# Tuning a minibinder against a PadR family regulator

The target was a PadR family transcriptional regulator from Gemmatimonadota.

Target sequence: MSETALPLLKGTVDMLVLKALSWGPMHGFGIALWLEEHSAGTLGLDDSMTYQVLHRLEGKGHIAAKWRITENKRRARFYTLTADGQRYLADQAMAWQRYSSSVTGIMSLRTRPA

Starting minibinder: SNSIDLEEFREILKDAIRRLRENGVHELADELERVLKNEEIFREFYEFIRERVEDAGLEGSEEQIYRKKRSLIINNYEEFKAERAERQ

Structure prediction before any mutation:
Amino acid sequence: MSETALPLLKGTVDMLVLKALSWGPMHGFGIALWLEEHSAGTLGLDDSMTYQVLHRLEGKGHIAAKWRITENKRRARFYTLTADGQRYLADQAMAWQRYSSSVTGIMSLRTRPA
Amino acid sequence: SNSIDLEEFREILKDAIRRLRENGVHELADELERVLKNEEIFREFYEFIRERVEDAGLEGSEEQIYRKKRSLIINNYEEFKAERAERQ
């Protein structure tokens, strides 16, 4: 596959994982699937990134893991967004909005600003 | 697809290890390498993953299904390790 996507900013996948969990608990493979399906190749996600992010966020206390039994009667680690994680998500989402708006604004300039 | 055979599993596991190392995830890569080198553990992990691939009903292009299988292997290793430890 061609490598035409821009590199991800550090921390971007963290925010996306937290966003996925904002709607309720998910197990790790489910989060990875959700990201794969919603990124559609435009973000250049590597499937090992979800594993790294989950462990980093758990270590920081932004998510917590519990064992649950799935509908197929298999045990899986389910992750939930903690209160601290929700605050971190909100902060990161606002920062991303400012960052992305600034980049887009500069790239949209067609003439030298006065 | 609903299935994964042993040779496909071996190749995807090797690929997963390579990608983890390329991305600096050395601890997991080392653990999976030890699984690859121990036939008993390797066969147990294969059966564990095969069941989950069958349950997942993976869809998409051949490339998308391949990536989903690789992701399933990577993201279910902790469950495998925990389940194996409990059988002691």
């Amino acid at each position: 596959m061609s490598e035409t996507a821009l590199p991800l900013l550090k921390g971007t996948v963290d925010m996306l994982v937290l966003k996925a969990l904002s709607w309720g608990p998910m197990h790790g493979f489910g989060i990875a699937l959700w990201l794969e399906e919603h990124s559609a190749g435009t973000l250049g996600l590597d499937d090992s990134m979800t594993y790294q992010v989950l462990h980093r966020l758990e270590g920081k206390g932004h998510i917590a893991a519990k064992w649950r039994i799935t509908e197929n009667k298999r045990r899986a680690r389910f992750y939930t967004l903690t209160a601290d994680g929700q605050r971190y998500l909100a902060d990161q989402a606002m920062a991303w909005q400012r960052y992305s708006s600034s980049v887009t604004g500069i790239m949209s300039l067609r003439t030298r600003p006065a | 697809s609903n299935s994964i055979d042993l040779e496909e599993f071996r190749e995807i596991l090797k690929d997963a290890i390579r990608r983890l190392r390329e991305n600096g995830v050395h601890e997991l890569a080392d653990e999976l390498e030890r699984v690859l080198k121990n036939e008993e553990i390797f066969r147990e992990f294969y059966e564990f993953i095969r069941e989950r691939v069958e349950d997942a009903g993976l869809e998409g292009s051949e490339e998308q299904i391949y990536r989903k299988k690789r992701s399933l292997i990577i993201n279910n290793y902790e469950e495998f390790k925990a389940e194996r430890a409990e059988r002691q």

Every structure and every effect described here comes from a computational prediction of the interface, and none was measured.

## The binder's contacts around target F29 and D46 to Y51

The first mutant, L58D, was predicted to weaken binding. In the starting design, binder L58 sat in the loop leading into helix 4 and rested against target F29. With aspartate there, the binder could not be placed on the target with confidence, so there were no new contacts to interpret. A small charged side chain was probably a poor replacement for leucine beside an aromatic ring. The starting design remained the incumbent, the design on which the next mutant was built and against which it was judged.

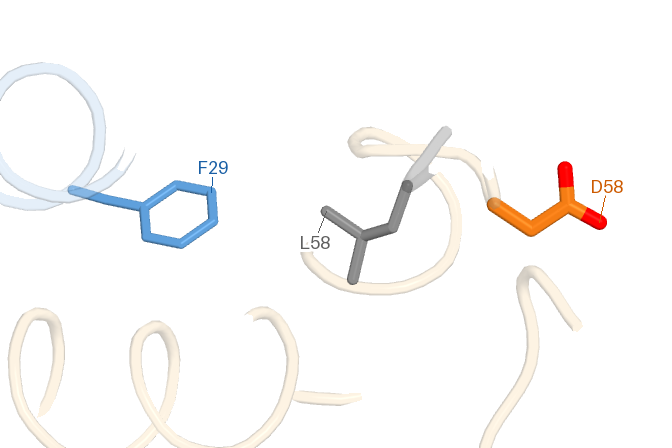
L58D laid onto the earlier design's pose, with the old side chain in gray, the new one in orange and target F29 in blue. Here and below, any dashes link polar atoms that lie close in one sampled model; the text follows the consensus of the predictions, so the two can differ.

I74E, on binder helix 4, reduced predicted binding. The isoleucine had lain against target S48 and Y51, whereas the glutamate mutant gave no reliable binding mode. The likely trouble was the cost of stripping water from a carboxylate at a site that a hydrocarbon side chain had filled. I74 was kept.

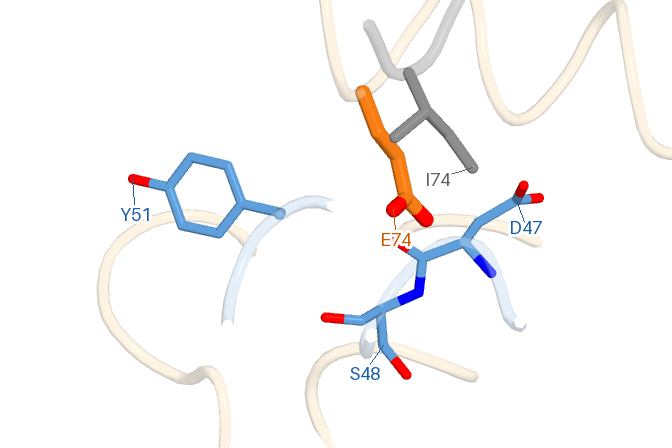
The binder's I74E substitution, shown with target D47, S48 and Y51.

L20S, on binder helix 1, was predicted to improve binding greatly. The leucine had pressed against target S48, while the serine only grazed it. Elsewhere, binder V25 traded its contact with target Y51 for one with S48, binder I74 reached target D47, and binder E78 gained a hydrogen bond to target Y51. The salt bridge from binder K68 to target E37 disappeared.

Since the serine did so little directly, a reasonable inference is that removing bulk let the neighboring residues settle differently on the target. This mutant became the incumbent.

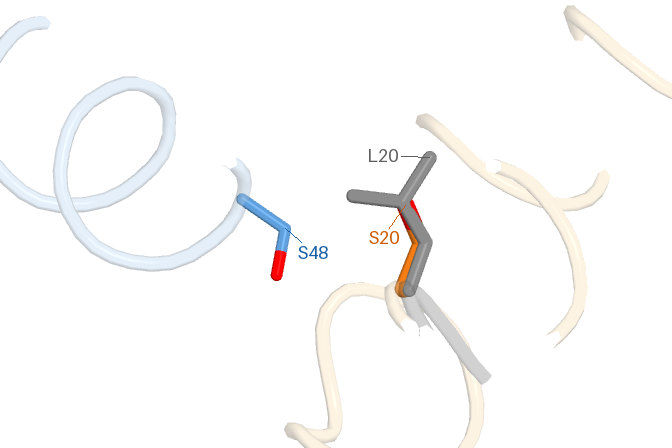
L20S on the binder, next to target S48.

S71A, on binder helix 4, was predicted to be neutral. The serine had contacted target F29 and D47, with a backbone hydrogen bond to D47. Alanine kept both packing contacts without that bond, which suggested that a small side chain mattered more here than a polar one. The incumbent stayed as it was.

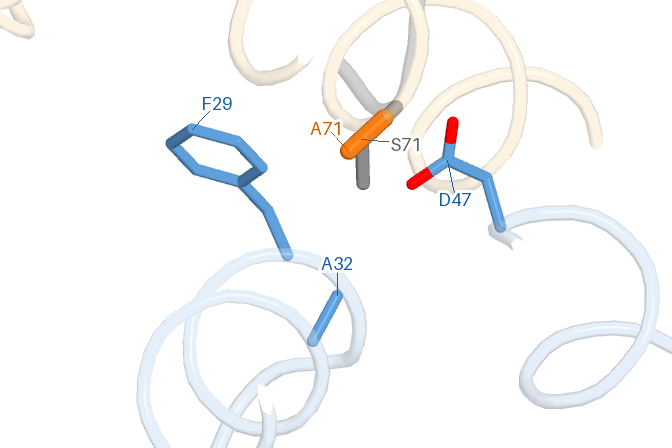
The S71A site with target F29, A32 and D47.

Predicted binding was essentially unchanged by N23Q, on binder helix 1. The asparagine had hydrogen-bonded to target D46 and S48 and touched D46 and M49. Glutamine, longer by one methylene, retained only the packing against D46. Hydrogen bonds often yield little net benefit when water can replace them, which may have been the case here. The substitution was not adopted.

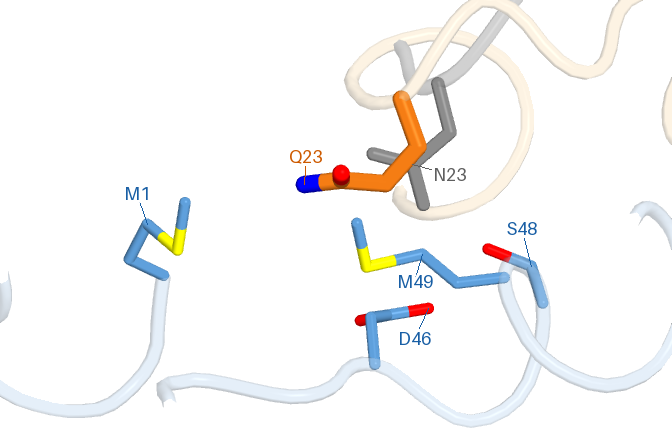
Binder N23Q with nearby target residues, including D46, S48 and M49.

S71Y was predicted to be strongly deleterious. Like the serine, the tyrosine touched target F29 and D47, and it also reached A32 and E36, donating or accepting a hydrogen bond with the latter. Those extra contacts do not explain the loss. Given that alanine had been tolerated, the ring may have been too bulky for helix 4 to sit comfortably against the target. The mutant was discarded.

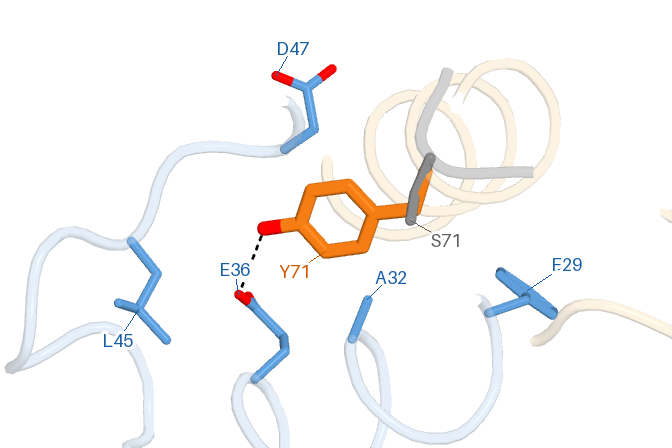
Binder S71Y among target F29, A32, E36, L45 and D47.

R19M, on binder helix 1, sharply reduced predicted binding. The arginine had formed a salt bridge with target D46, and with methionine no trustworthy arrangement of the complex emerged. Methionine preserves much of arginine's length but offers a carboxylate neither a charge nor a hydrogen-bond donor, so the loss of a polar partner for D46 was a plausible cause. R19 stayed.

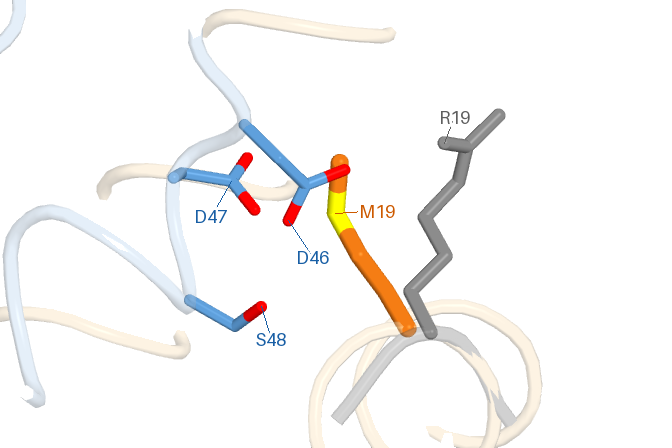
R19M superimposed on the earlier design's pose, with target D46, D47 and S48.

## The target's strands and the neighboring H55

E86K, near the end of binder helix 4, was predicted to impair binding. The glutamate had made a salt bridge with target R75, and the lysine put a positive charge beside that same arginine. Binder E83 picked up a salt bridge to R75 in this mutant, but apparently that did not make up for turning an attraction into a repulsion. The incumbent kept E86.

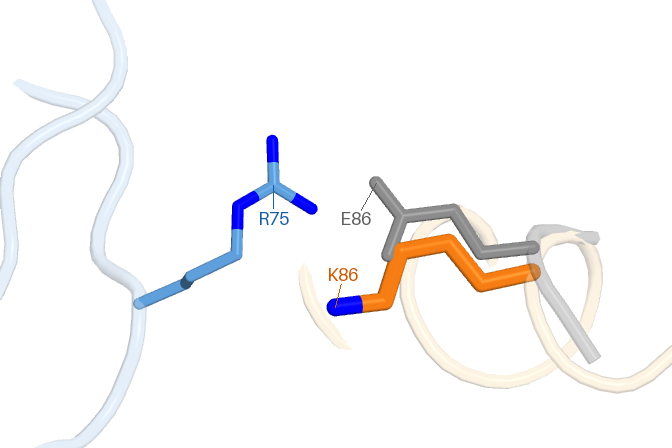
The binder's E86K substitution beside target R75.

E78D, also on helix 4, was predicted to strengthen binding. The glutamate had touched target Y51 and H55 but hydrogen-bonded only to Y51. Aspartate hydrogen-bonded to both and still lay against Y51, although binder E79 lost its packing against target R77. Shortening the side chain seems to have positioned the same charge better between two polar partners, perhaps with less flexibility to give up on binding. E78D joined L20S in the incumbent.

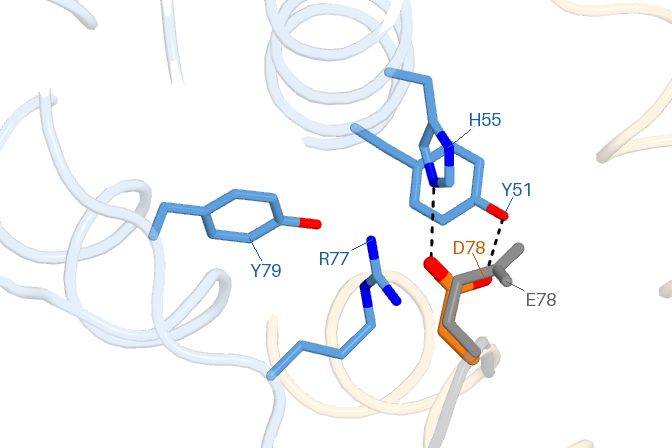
Binder E78D with target Y51, H55, R77 and Y79.

At the next binder position, E79I was predicted to weaken binding severely. The glutamate had rested on target W67 and A76 and hydrogen-bonded to the backbone of target R77. Isoleucine contacted target W67, R75 and A76, but its side chain could not make that bond. An exposed backbone group on a strand needs a polar partner, and covering it with hydrocarbon may have left it unsatisfied. The substitution was dropped.

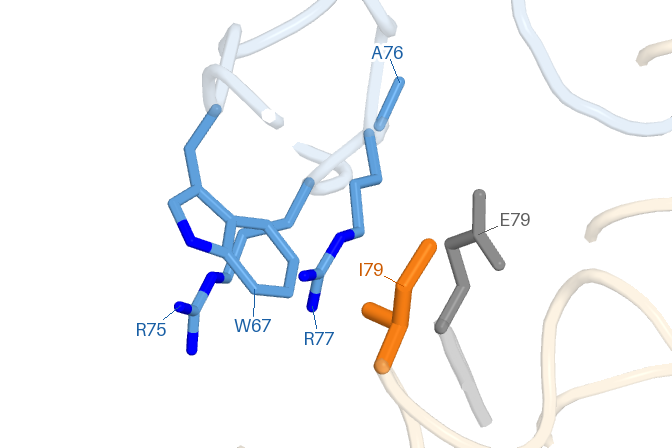
The E79I site facing target W67, R75, A76 and R77.

Predicted binding fell with D55S, on binder helix 3. The aspartate had contacted target N72 and R74 and formed a salt bridge with R74, while the shorter, uncharged serine held no consistent contact with the target. Binder E79 gained a hydrogen bond to target H27, and binder N23 stopped packing against target D46. The missing charge pair was the simplest explanation, and D55 was retained.

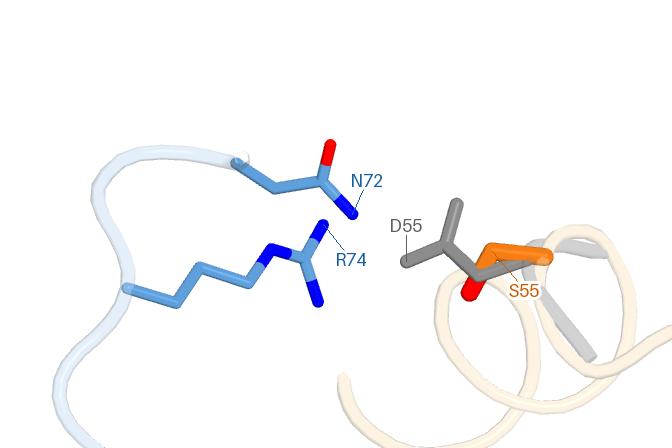
D55S on the binder, shown with target N72 and R74.

## Helix 4 along target H27 to F29

The double mutant S71A plus E79D was predicted to be beneficial. Binder A71 again kept the contacts with target F29 and D47 while giving up the backbone hydrogen bond. Binder D79 preserved the contact with target W67 and the bond to the R77 backbone, packed against target R77 in place of A76, and added a hydrogen bond to target H27. Next door, binder D78 gained a salt bridge with target R77.

The earlier neutral result for S71A makes this polar network a tempting explanation. However, E79D was never tried alone and the background had changed, so the gain belongs to the pair. Both substitutions were carried forward.

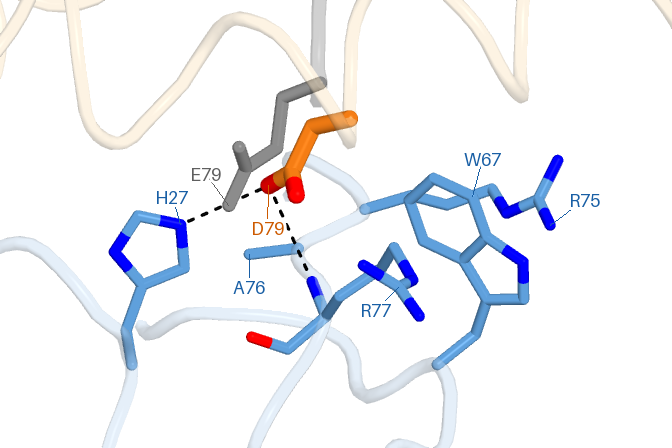
The E79D substitution of the double mutant, with target H27, W67, R75, A76 and R77.

L72Q, on binder helix 4, was predicted to impair binding badly. Both leucine and glutamine contacted target F29, and the only contact lost was the packing of binder N23 against target D46, so the contacts alone did not account for so large an effect. Presumably a polar amide made a much poorer cover for the phenyl ring than leucine did. L72 remained in the incumbent.

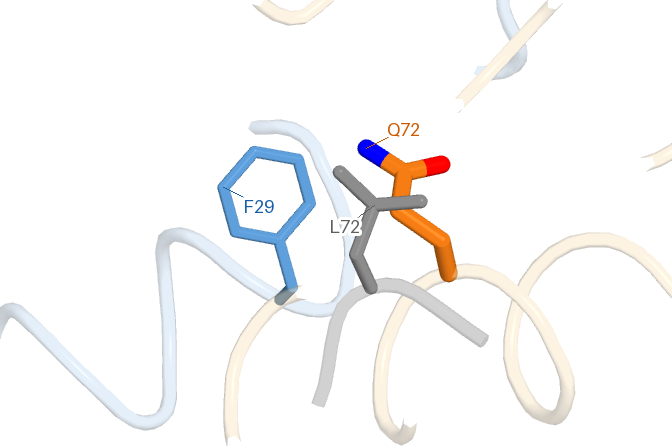
Binder L72Q next to target F29.

N75M, one turn further along the helix, improved predicted binding. The asparagine had touched only target G28 and F29. Methionine kept those contacts and extended to target A32, D47, T50 and Y51, while binder N23 lost its packing against target D46. The flexible, nonpolar side chain appeared to fill a recess between two target helices that asparagine had left partly empty. This mutant took over as the incumbent.

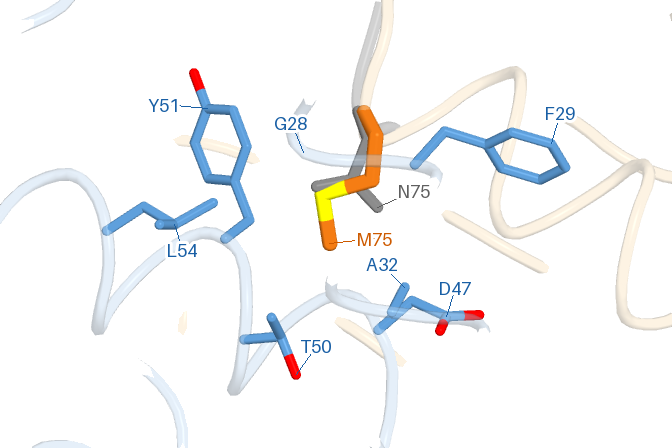
Binder N75M with target G28, F29, A32, D47, T50, Y51 and L54.

## The polar patches at target R75 and D46

E83R, on binder helix 4, left predicted binding about the same. In the incumbent, E83 had a salt bridge to target R75. The arginine made no lasting contact with the target, and binder D55 also lost its packing against target R74. This charge reversal may have been tolerated because the new side chain could stay clear of target R75, which still had binder E86 as a partner. It was not carried forward.

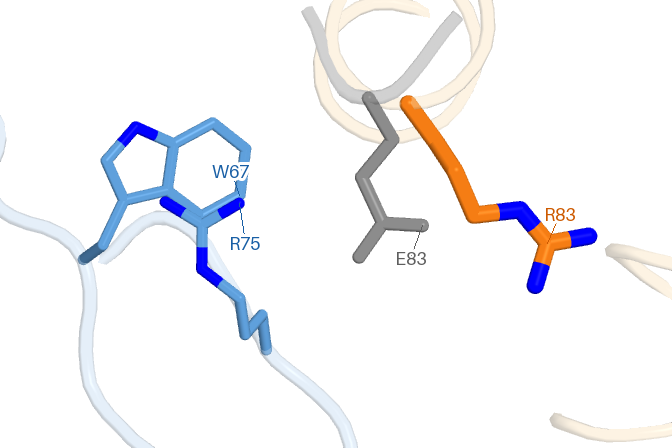
The E83R site with target W67 and R75.

On binder helix 1, R19H was predicted to be neutral. Histidine stayed in contact with target D46 and replaced the arginine's salt bridge with a hydrogen bond. Binder A71 gained a backbone hydrogen bond to target D47 and binder I74 reached target S48, while binder N23 and L28 lost contact with target M49 and S48, respectively. Taken with R19M, this suggested that the position needed a polar partner for D46, though not necessarily a salt bridge. The incumbent kept its arginine.

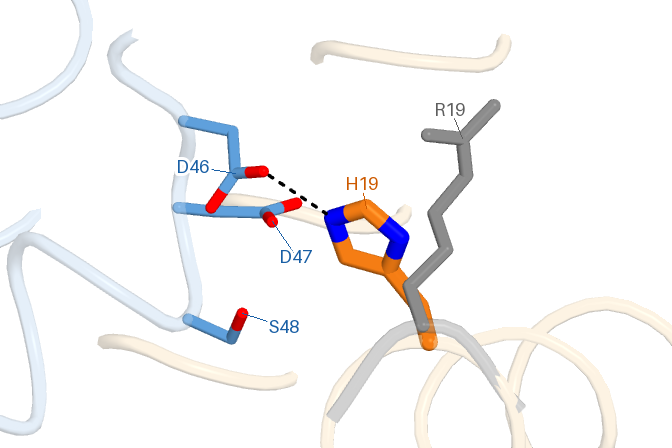
Binder R19H alongside target D46, D47 and S48.

N23Y made no appreciable difference to predicted binding. The asparagine had hydrogen-bonded to target D46 and S48 and touched M49, whereas the tyrosine lay against D46 and M49 without those bonds. As with glutamine, the hydrogen bonds looked dispensable, and there was evidently room for a larger residue. The incumbent was left unchanged.

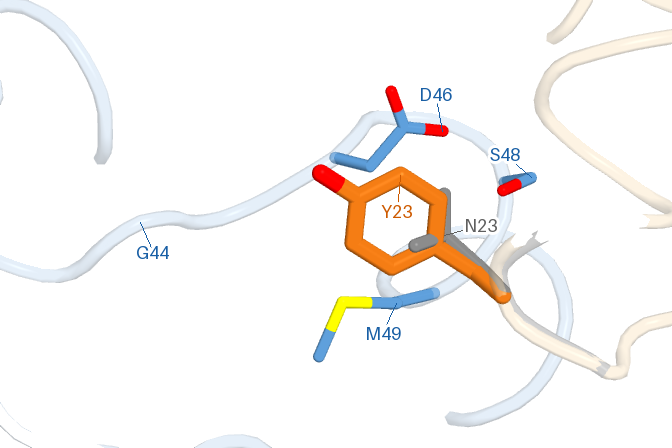
Binder N23Y with target G44, D46, S48 and M49.

## The interface as a whole

The best design overall carried L20S, S71A, N75M, E78D and E79D. Its predicted binding was greatly improved over the starting design, and its interface was modelled with confidence.

Final sequence: SNSIDLEEFREILKDAIRRSRENGVHELADELERVLKNEEIFREFYEFIRERVEDAGLEGSEEQIYRKKRALIIMNYDDFKAERAERQ

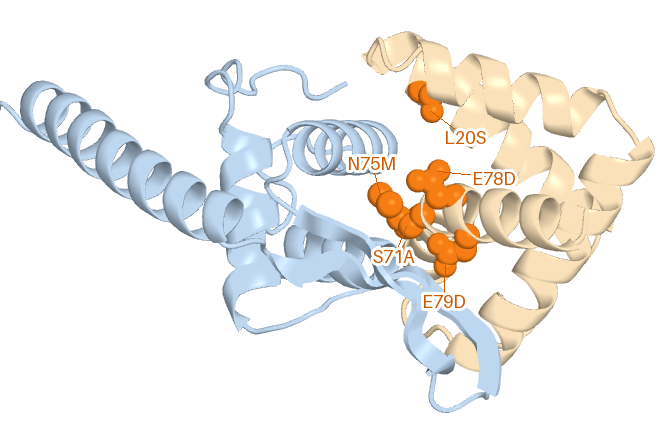
The whole final complex, with the target in pale blue, the binder in pale orange and the side chains that differ from the start as orange spheres.

The predictions favored a binder whose helix 4 carried most of the interface, with a nonpolar center over target F29 and Y51. That meant L72, I74 and a long, flexible M75 on the binder, supported by L58 in the preceding loop. Small residues suited two other binder positions: serine or alanine at 71, and serine in preference to leucine at 20.

Around that center, the predictions favored acidic side chains facing the target's basic strands. Binder D78 engaged target Y51, H55 and R77, and binder D79, adopted together with A71, engaged target H27 and the R77 backbone. Binder D55 and E86 paired with target R74 and R75, respectively. Opposite target D46, binder position 19 did best with a hydrogen-bond donor such as arginine or histidine, while positions 23 and 83 tolerated the substitutions tried.

The changes to avoid, by these predictions, were charged or polar replacements at binder positions 58, 72 and 74, a bulky ring at 71, nonpolar side chains at 19 or 79, removal of the acid at 55, and a positive charge at 86.